# Recognition of a bacterial N-acetyltransferase by a helical minibinder

The starting design was a 65-residue minibinder that lay with its second helix against a bacterial N-acetyltransferase.

Target sequence: MNKNLQTFPILITERLTLRKLSKNDSEEILQLRSNTEINKFLDRKPSKTLEDALNFIKSIIEDESNELFYWTITKTGEDKLIGTICLFDFLGGLKKCEIGYELLTEYNCQGIMIEAAKKVIGYAIETLGLKTIDAITHKHNQSSTRLLQKLNFKKLEDAVENNPNLILFRLTT

Starting binder sequence: MTEERREARELIKMLGDGAEDWIIRLYIRRFLAKGDYESALALYEVAKEEGLDVEKLREEVERAR

A model of the two together, with the target as the first chain:
Amino acid sequence: MNKNLQTFPILITERLTLRKLSKNDSEEILQLRSNTEINKFLDRKPSKTLEDALNFIKSIIEDESNELFYWTITKTGEDKLIGTICLFDFLGGLKKCEIGYELLTEYNCQGIMIEAAKKVIGYAIETLGLKTIDAITHKHNQSSTRLLQKLNFKKLEDAVENNPNLILFRLTT
Amino acid sequence: MTEERREARELIKMLGDGAEDWIIRLYIRRFLAKGDYESALALYEVAKEEGLDVEKLREEVERAR
């Protein structure tokens, strides 16, 4: 089934709707990708302009493969993007992937990301049939580390990409 | 320099701030999915030259030749 010709897998939780990214999300995408606190632990150049954000959105929404699931996080009934969560870097067909996530800082500490991540992980395991989900995070990113531990990911001791600042967390089924 | 390698450099330049490792890996996978193995290999090699981390795709790209 071609996901672009059928319905995108919209996921709904108690408070959240995880929907497809659109061009209308450009202001919030810019806010996420330009934010110093969010970018502090990510190895990426900050976005500076709305055009940067629109280029990023284009790179995501033009994907016609089964190699990316990129959700925007909204509160159900509201249209505003407050964060993103994705499954990417699928390896060995659909048996292994990586998970990534971001949240606008004003929405931190409200249980939003753990609620979204539990739903996405459930989708990955139960619908996509994945056996392994990896998450890579900066060793000093305590909020991400605590989130991954609450989600039962296990820290692996091996070096990640020869970068001593990164920790690999793995969830196996 | 092949045309595919030139196009790979143009893509990375056009993405600018958006030329993150995982985005480039996504483009490589798009080429593989289309059967455009020459473009996939070219982008893989150029990305390595540019210091982007695409090594986790080595086996997949090598299978496509």
């Amino acid at each position: 089934m071609n996901k672009n010709l059928q319905t995108f897998p919209i996921l709904i939780t108690e408070r959240l709707t995880l929907r497809k990214l659109s061009k209308n999300d450009s202001e919030e995408i810019l806010q996420l990708r330009s934010n110093t606190e969010i970018n502090k632990f990510l190895d990426r150049k900050p976005s500076k302009t709305l055009e940067d954000a629109l280029n990023f959105i284009k790179s995501i929404i033009e994907d016609e493969s089964n190699e990316l699931f990129y959700w925007t996080i909204t509160k159900t009934g509201e249209d505003k993007l407050i964060g993103t969560i994705c499954l990417f870097d699928f390896l060995g067909g659909l048996k292994k992937c990586e998970i990534g996530y971001e949240l606008l800082t004003e929405y931190n500490c409200q249980g939003i990301m753990i609620e979204a991540a539990k739903k996405v992980i459930g989708y990955a395991i139960e619908t996509l049939g994945l056996k392994t989900i990896d998450a890579i995070t900066h060793k000093h990113n305590q909020s991400s580390t605590r989130l991954l531990q609450k989600l039962n990911f296990k820290k692996l001791e091996d070096a990640v990409e020869n970068n001593p600042n990164l920790i690999l967390f793995r969830l196996t089924t | 320099m092949t045309e595919e390698r030139r196009e790979a450099r143009e893509l990375i330049k056009m993405l600018g701030d958006g030329a993150e490792d995982w985005i480039i890996r996504l483009y490589i996978r798009r080429f593989l999915a289309k059967g455009d193995y020459e473009s996939a290999l070219a982008l893989y090699e150029v990305a390595k030259e540019e210091g982007l981390d695409v090594e986790k795709l080595r086996e997949e790209v090598e299978r496509a030749r």

On that helix, W22 sat among target F56, I60, Y70 and F88, while I23 and L26 rested on target F56 and L68. Salt bridges surrounded this nonpolar centre: binder E20 paired with target R33, and binder R25, R29, R30 and K56 faced an acidic rim formed by target D63, E67, D89 and E98.

All structures and outcomes described here came from computation, not from laboratory measurement.

## Y27A

After Y27A, the binder was predicted to hold the target more loosely than the starting design did. The tyrosine, on helix 2, had rested against target S59, whereas alanine found no lasting partner. Binder W22 also lost its packing against target F56, as did binder R25 and K56 against target D89, suggesting that the ring helped seat the binder.

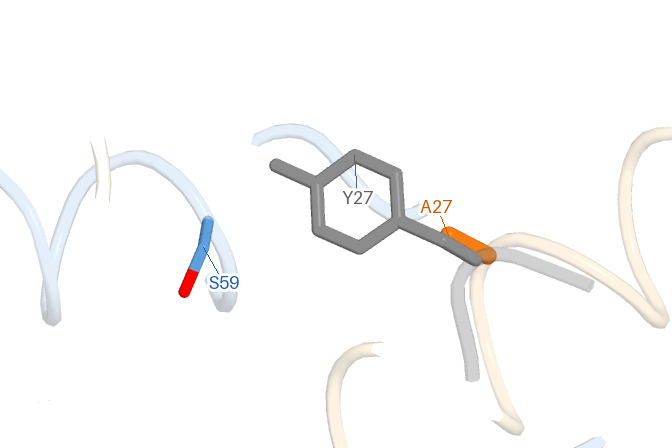
Y27A beside target S59, with the old side chain in gray, the new one in orange and the target in blue. Throughout, dashed lines are the polar contacts of just the one model drawn; only those that persist from model to model count as bonds in the text.

## R25M, D53E and E60Q

In the prediction, R25M, D53E and E60Q together seemed to hurt. Methionine removed the helix 2 charge that had paired with target D89. Glutamate kept loop position 53 negative, where aspartate had adjoined the likewise acidic target E161, and binder E60, on helix 4, had only grazed target L91. The variant could not be placed reliably, so the lost salt bridge was a plausible but unproven cause.

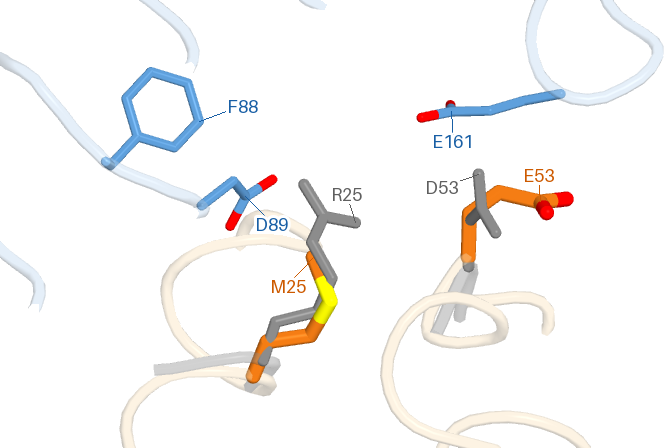
R25M and D53E with target F88, D89 and E161.

## E20D

The predicted effect of E20D was a looser hold. In the loop before helix 2, aspartate kept the salt bridge to target R33 but no longer lay against target R44, and binder K56 lost its packing on target D89. Since the charge was unchanged, glutamate's extra methylene group appeared to matter.

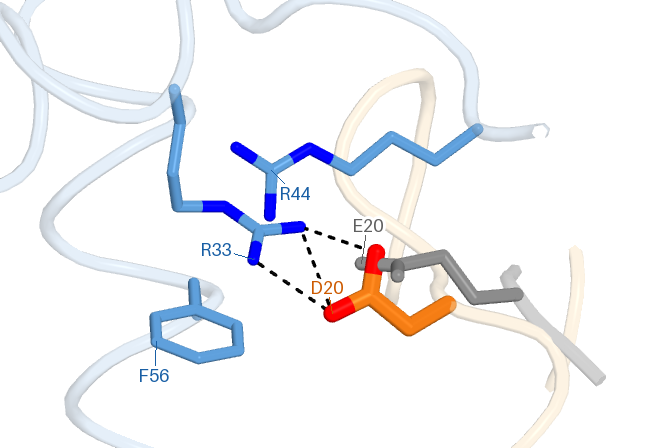
E20D with target R33, R44 and F56.

## W22F, R25F and K56L

After W22F, R25F and K56L, the modelled hold was far looser than that of the best design so far, and no dependable binding geometry emerged. A smaller ring replaced the tryptophan in the target's hydrophobic patch, while nonpolar side chains replaced the partners of target D89 and E98. Either loss could have contributed.

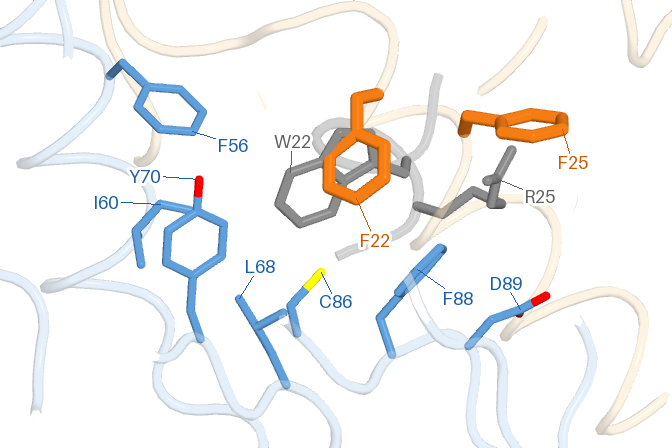
W22F and R25F with target F56, I60, Y70, F88 and D89.

## R25N and R29Q

R25N with R29Q seemed to hurt predicted binding. These helix 2 arginines had formed salt bridges to target D89 and E67 respectively, and R29 had also hydrogen-bonded to the backbone of target F90. Neutral amides probably suited this acidic surface less well, although the variant's own placement was uncertain.

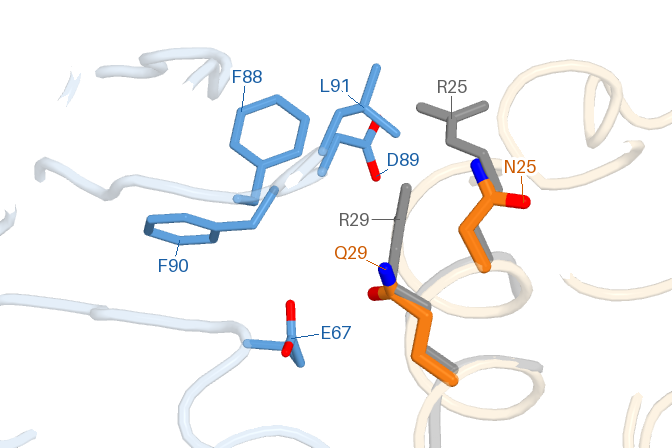
R25N and R29Q with target E67, D89 and F90.

## D17E, R25N and Y27G

For D17E, R25N and Y27G, the computed effect was a far looser hold, with no trustworthy arrangement of the complex. Loop position 17, previously against target K45 and near target D52, remained acidic. Asparagine removed a charged partner of target D89, and glycine removed the ring that had met target S59. Glycine may also have destabilized helix 2, but the effects could not be separated.

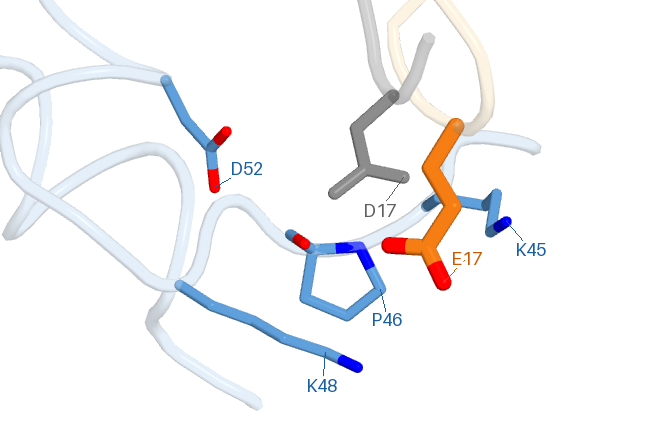
D17E, laid onto the earlier design's pose, with target K45, P46, K48 and D52.

## E20A and L26K

After E20A and L26K, the binder was expected to hold on more loosely than the best design so far. Alanine could not replace glutamate's salt bridge to target R33, and lysine put a charge where leucine had met the nonpolar target L68. Both were plausible liabilities, but the binder's position was too uncertain to choose between them.

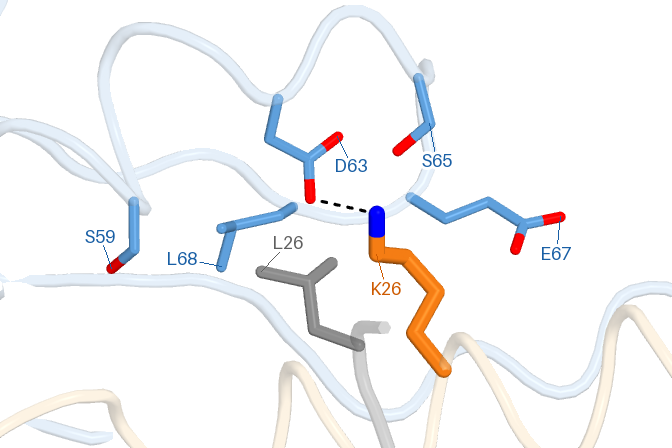
L26K with target D63, E67 and L68.

## K56D

The K56D change seemed to hurt predicted binding severely, leaving no reliable docked structure. From helix 4, the lysine had bridged target D89 and E98. Aspartate presumably turned that attraction into repulsion.

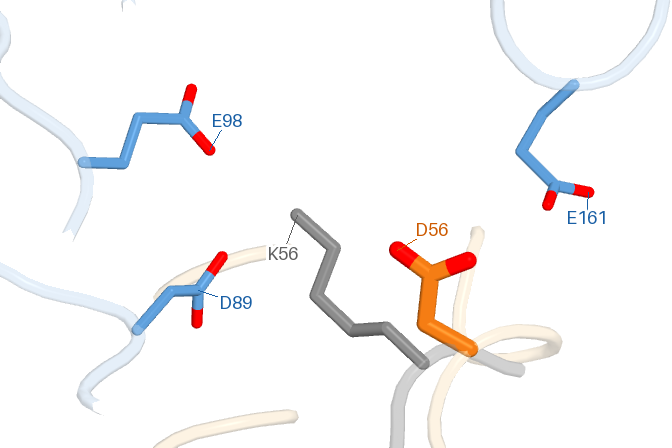
K56D with target D89, E98 and E161.

## G18A and Y27F

The predicted effect of G18A and Y27F was a tighter hold. The loop glycine had made no persistent contact, but alanine's methyl group reached target F56. Phenylalanine preserved the contact with target S59 without tyrosine's hydroxyl. The added nonpolar packing was a likely explanation, though neither change was tested alone. Both were carried forward.

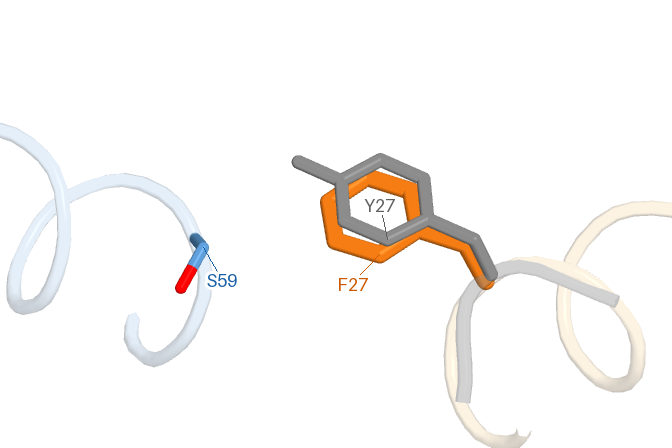
Y27F with target S59.

## D17R

After D17R, the binder was predicted to hold on more tightly than the best design so far. Aspartate had hydrogen-bonded to target S47 but sat near the negative target D52. Arginine lay along target K45, K48 and D52 and hydrogen-bonded to the backbone of target P46. Relief of the acidic repulsion may have outweighed both the new proximity to positive target K48 and the loss of binder R30's salt bridge to target D63. The change was kept.

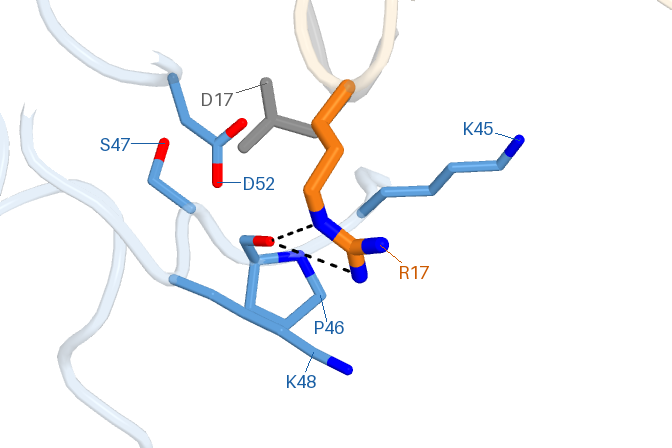
D17R with target K45, P46, S47, K48 and D52.

## E20R

The E20R change seemed to hurt greatly in the model, and the binder had no well-defined placement. Glutamate had paired with target R33 and leaned on target R44. An arginine was probably repelled by these positive neighbours.

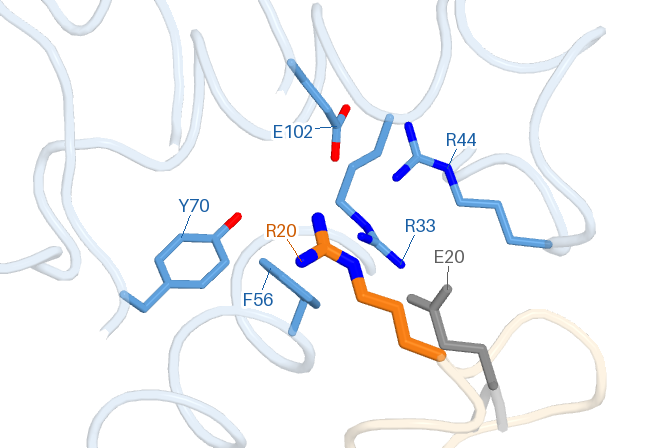
E20R, laid onto the earlier design's pose, with target R33 and R44.

## M14K, L52Y and K56R

For M14K, L52Y and K56R, the computed effect was a tighter hold. On helix 1, methionine had only brushed target N55, whereas K14 formed a backbone hydrogen bond to it. Loop residue Y52 just reached target K45, where leucine had made no regular contact. Binder R56 kept the salt bridges to target D89 and E98 and added packing against D89, perhaps through its broad guanidinium group. No single change could be credited, and all three were carried forward.

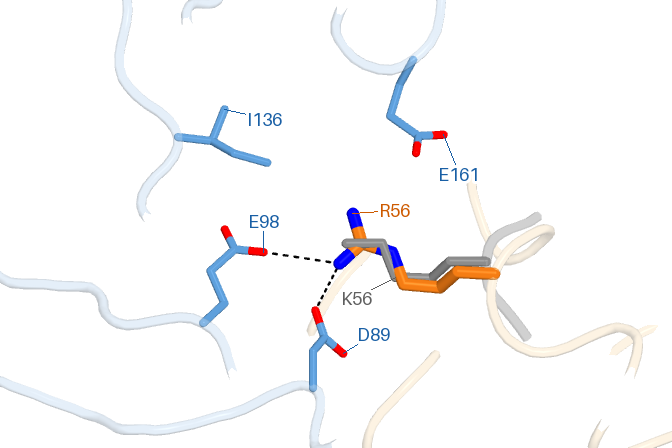
K56R with target D89, E98, I136 and E161.

## R25K and F27Q

After R25K and F27Q, the predicted hold was far looser than that of the best design so far. Lysine retained the salt bridge to target D89 but not arginine's packing. Glutamine scarcely met target S59, whereas phenylalanine had covered target S59 and E62. Binder K14's hydrogen bond to target N55 also disappeared. Preserving charge apparently did not make up for lost surface contact.

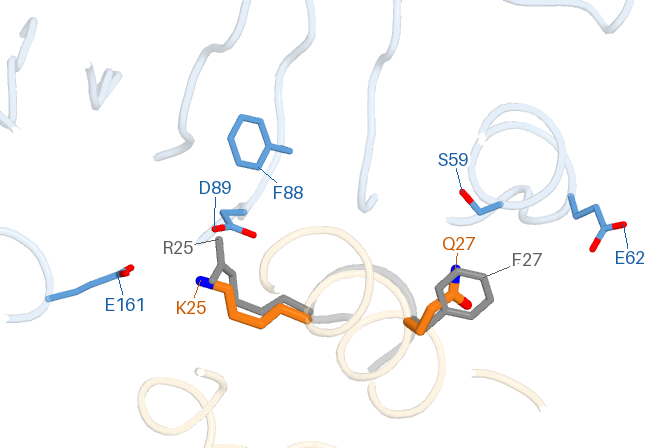
R25K and F27Q with target S59, E62 and D89.

## F27Y and D53W

Together, F27Y and D53W seemed to make little difference to predicted binding. Tyrosine stayed on target S59 and exchanged packing against target E62 for a hydrogen bond. Tryptophan lay against target E161, removing a pairing of like charges. These contacts looked favorable and did not explain the absence of a gain. Neither change was kept.

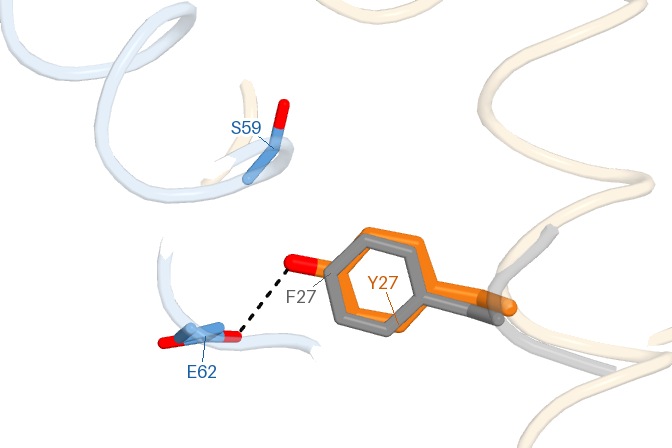
F27Y with target S59 and E62.

## R29K

With R29K, the modelled hold was neither clearly tighter nor looser. Lysine preserved the packing on target E67 and the hydrogen bond to the backbone of target F90, and added a salt bridge to E67. Either long, positive side chain appeared to serve, and arginine was retained.

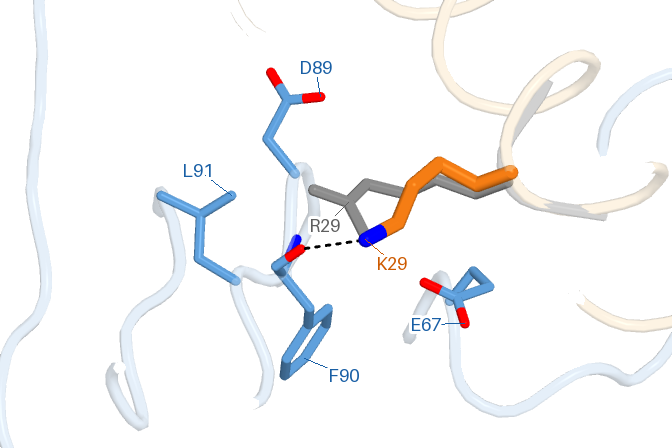
R29K with target E67, D89, F90 and L91.

## R17H and R56Y

After R17H and R56Y, the binder was expected to hold on more loosely than the best design so far. Histidine kept the contacts with target P46, K48 and D52 but not K45. Tyrosine gave up the salt bridges to target D89 and E98 without finding another partner, which seemed the likelier cause. Binder K14's bond to target N55 was lost too, although binder D53 no longer sat near the like charge of target E161.

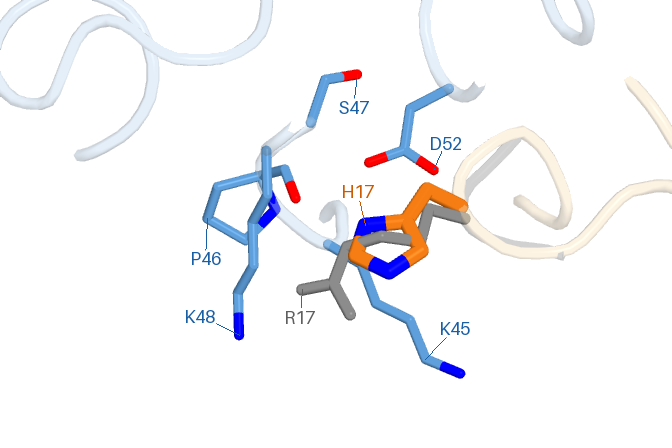
R17H with target K45, P46, K48 and D52.

## K14I

The predicted effect of K14I was a far looser hold. The backbone hydrogen bond to target N55 gave way to a glancing contact. Binder R25 also lost its packing on target D89, and binder R30 its hydrogen bond to the backbone of target I60. The branched isoleucine may have altered how helix 1 sat, but the local contacts did not fully explain so large an effect.

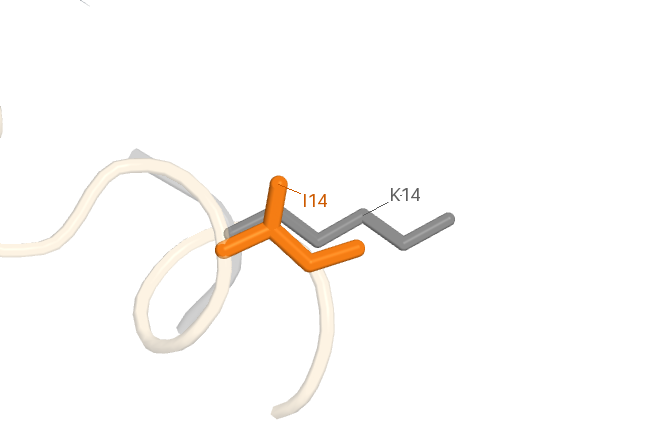
The K14I change on the binder.

## W22I and R56N

After W22I and R56N, the computed hold was far looser than that of the best design so far. Tryptophan had spanned target F56, I60, L68, Y70 and F88, of which isoleucine reached only F88. Asparagine offered a hydrogen bond to target D89 in place of salt bridges to D89 and E98. Binder R29 gained packing on target D89, while binder K14 lost its bond to target N55. Weakening of the nonpolar centre and of the charge pairing probably both contributed.

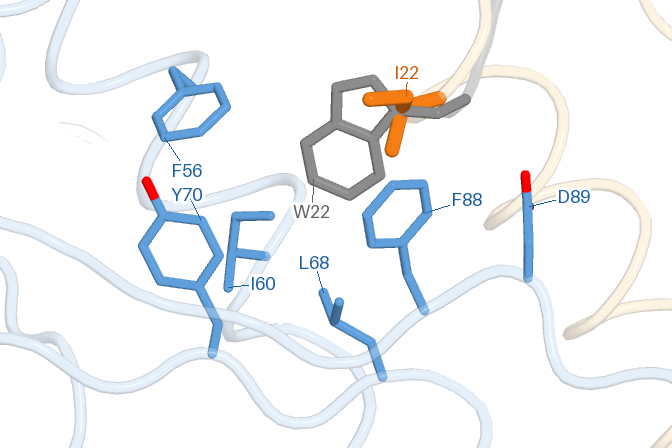
W22I with target F56, I60, L68, Y70 and F88.

## I23T and Y52R

I23T with Y52R seemed to hurt predicted binding badly, and the complex could not be modelled with confidence. Threonine put a smaller, polar side chain where isoleucine had met target F56. Arginine added positive charge where tyrosine had skimmed target K45. Poorer packing, repulsion or both could have been responsible.

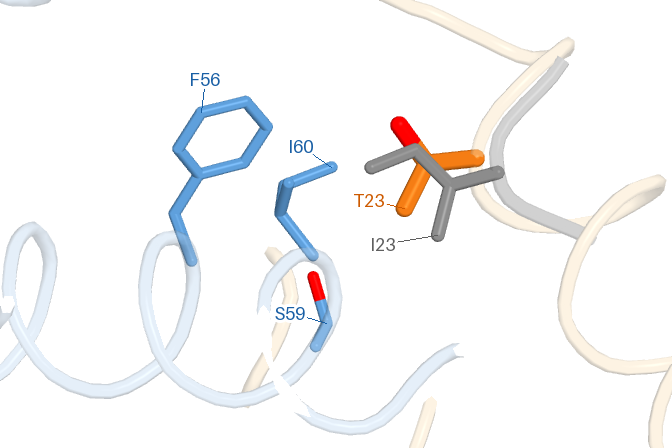
I23T with target F56, S59 and I60.

## The final design

The best design overall combined M14K, D17R, G18A, Y27F, L52Y and K56R. It was predicted to hold the target far more tightly than the starting design, through a confidently modelled interface.

Final binder sequence: MTEERREARELIKKLGRAAEDWIIRLFIRRFLAKGDYESALALYEVAKEEGYDVERLREEVERAR

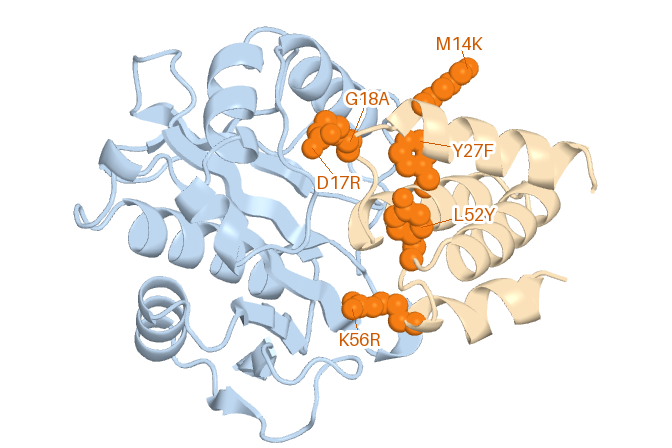
The final complex, with the target in pale blue, the binder in pale orange and the side chains that differ from the start as orange spheres.

## What this target wants from a binder

The predictions favored a nonpolar centre, with binder W22 spread across target F56, I60, L68, Y70 and F88. Around it, binder A18 and I23 met target F56, binder L26 met target L68, and an aromatic ring at position 27 covered target S59. Variants that shrank these side chains or made them polar generally fared worse, although most carried other changes too.

At the edges, the predictions favored charges matched to the local surface: glutamate at binder position 20 for target R33 and R44, arginine at 17 near target D52, arginine at 25 for target D89, and arginine or lysine at 29 and 56 for target E67, D89 and E98. Lysine at binder position 14 accompanied a backbone hydrogen bond to target N55. The clearest changes to avoid, each tested alone, were charge reversal at 20 or 56 and isoleucine at 14, followed by shortening E20 or removing the ring at 27.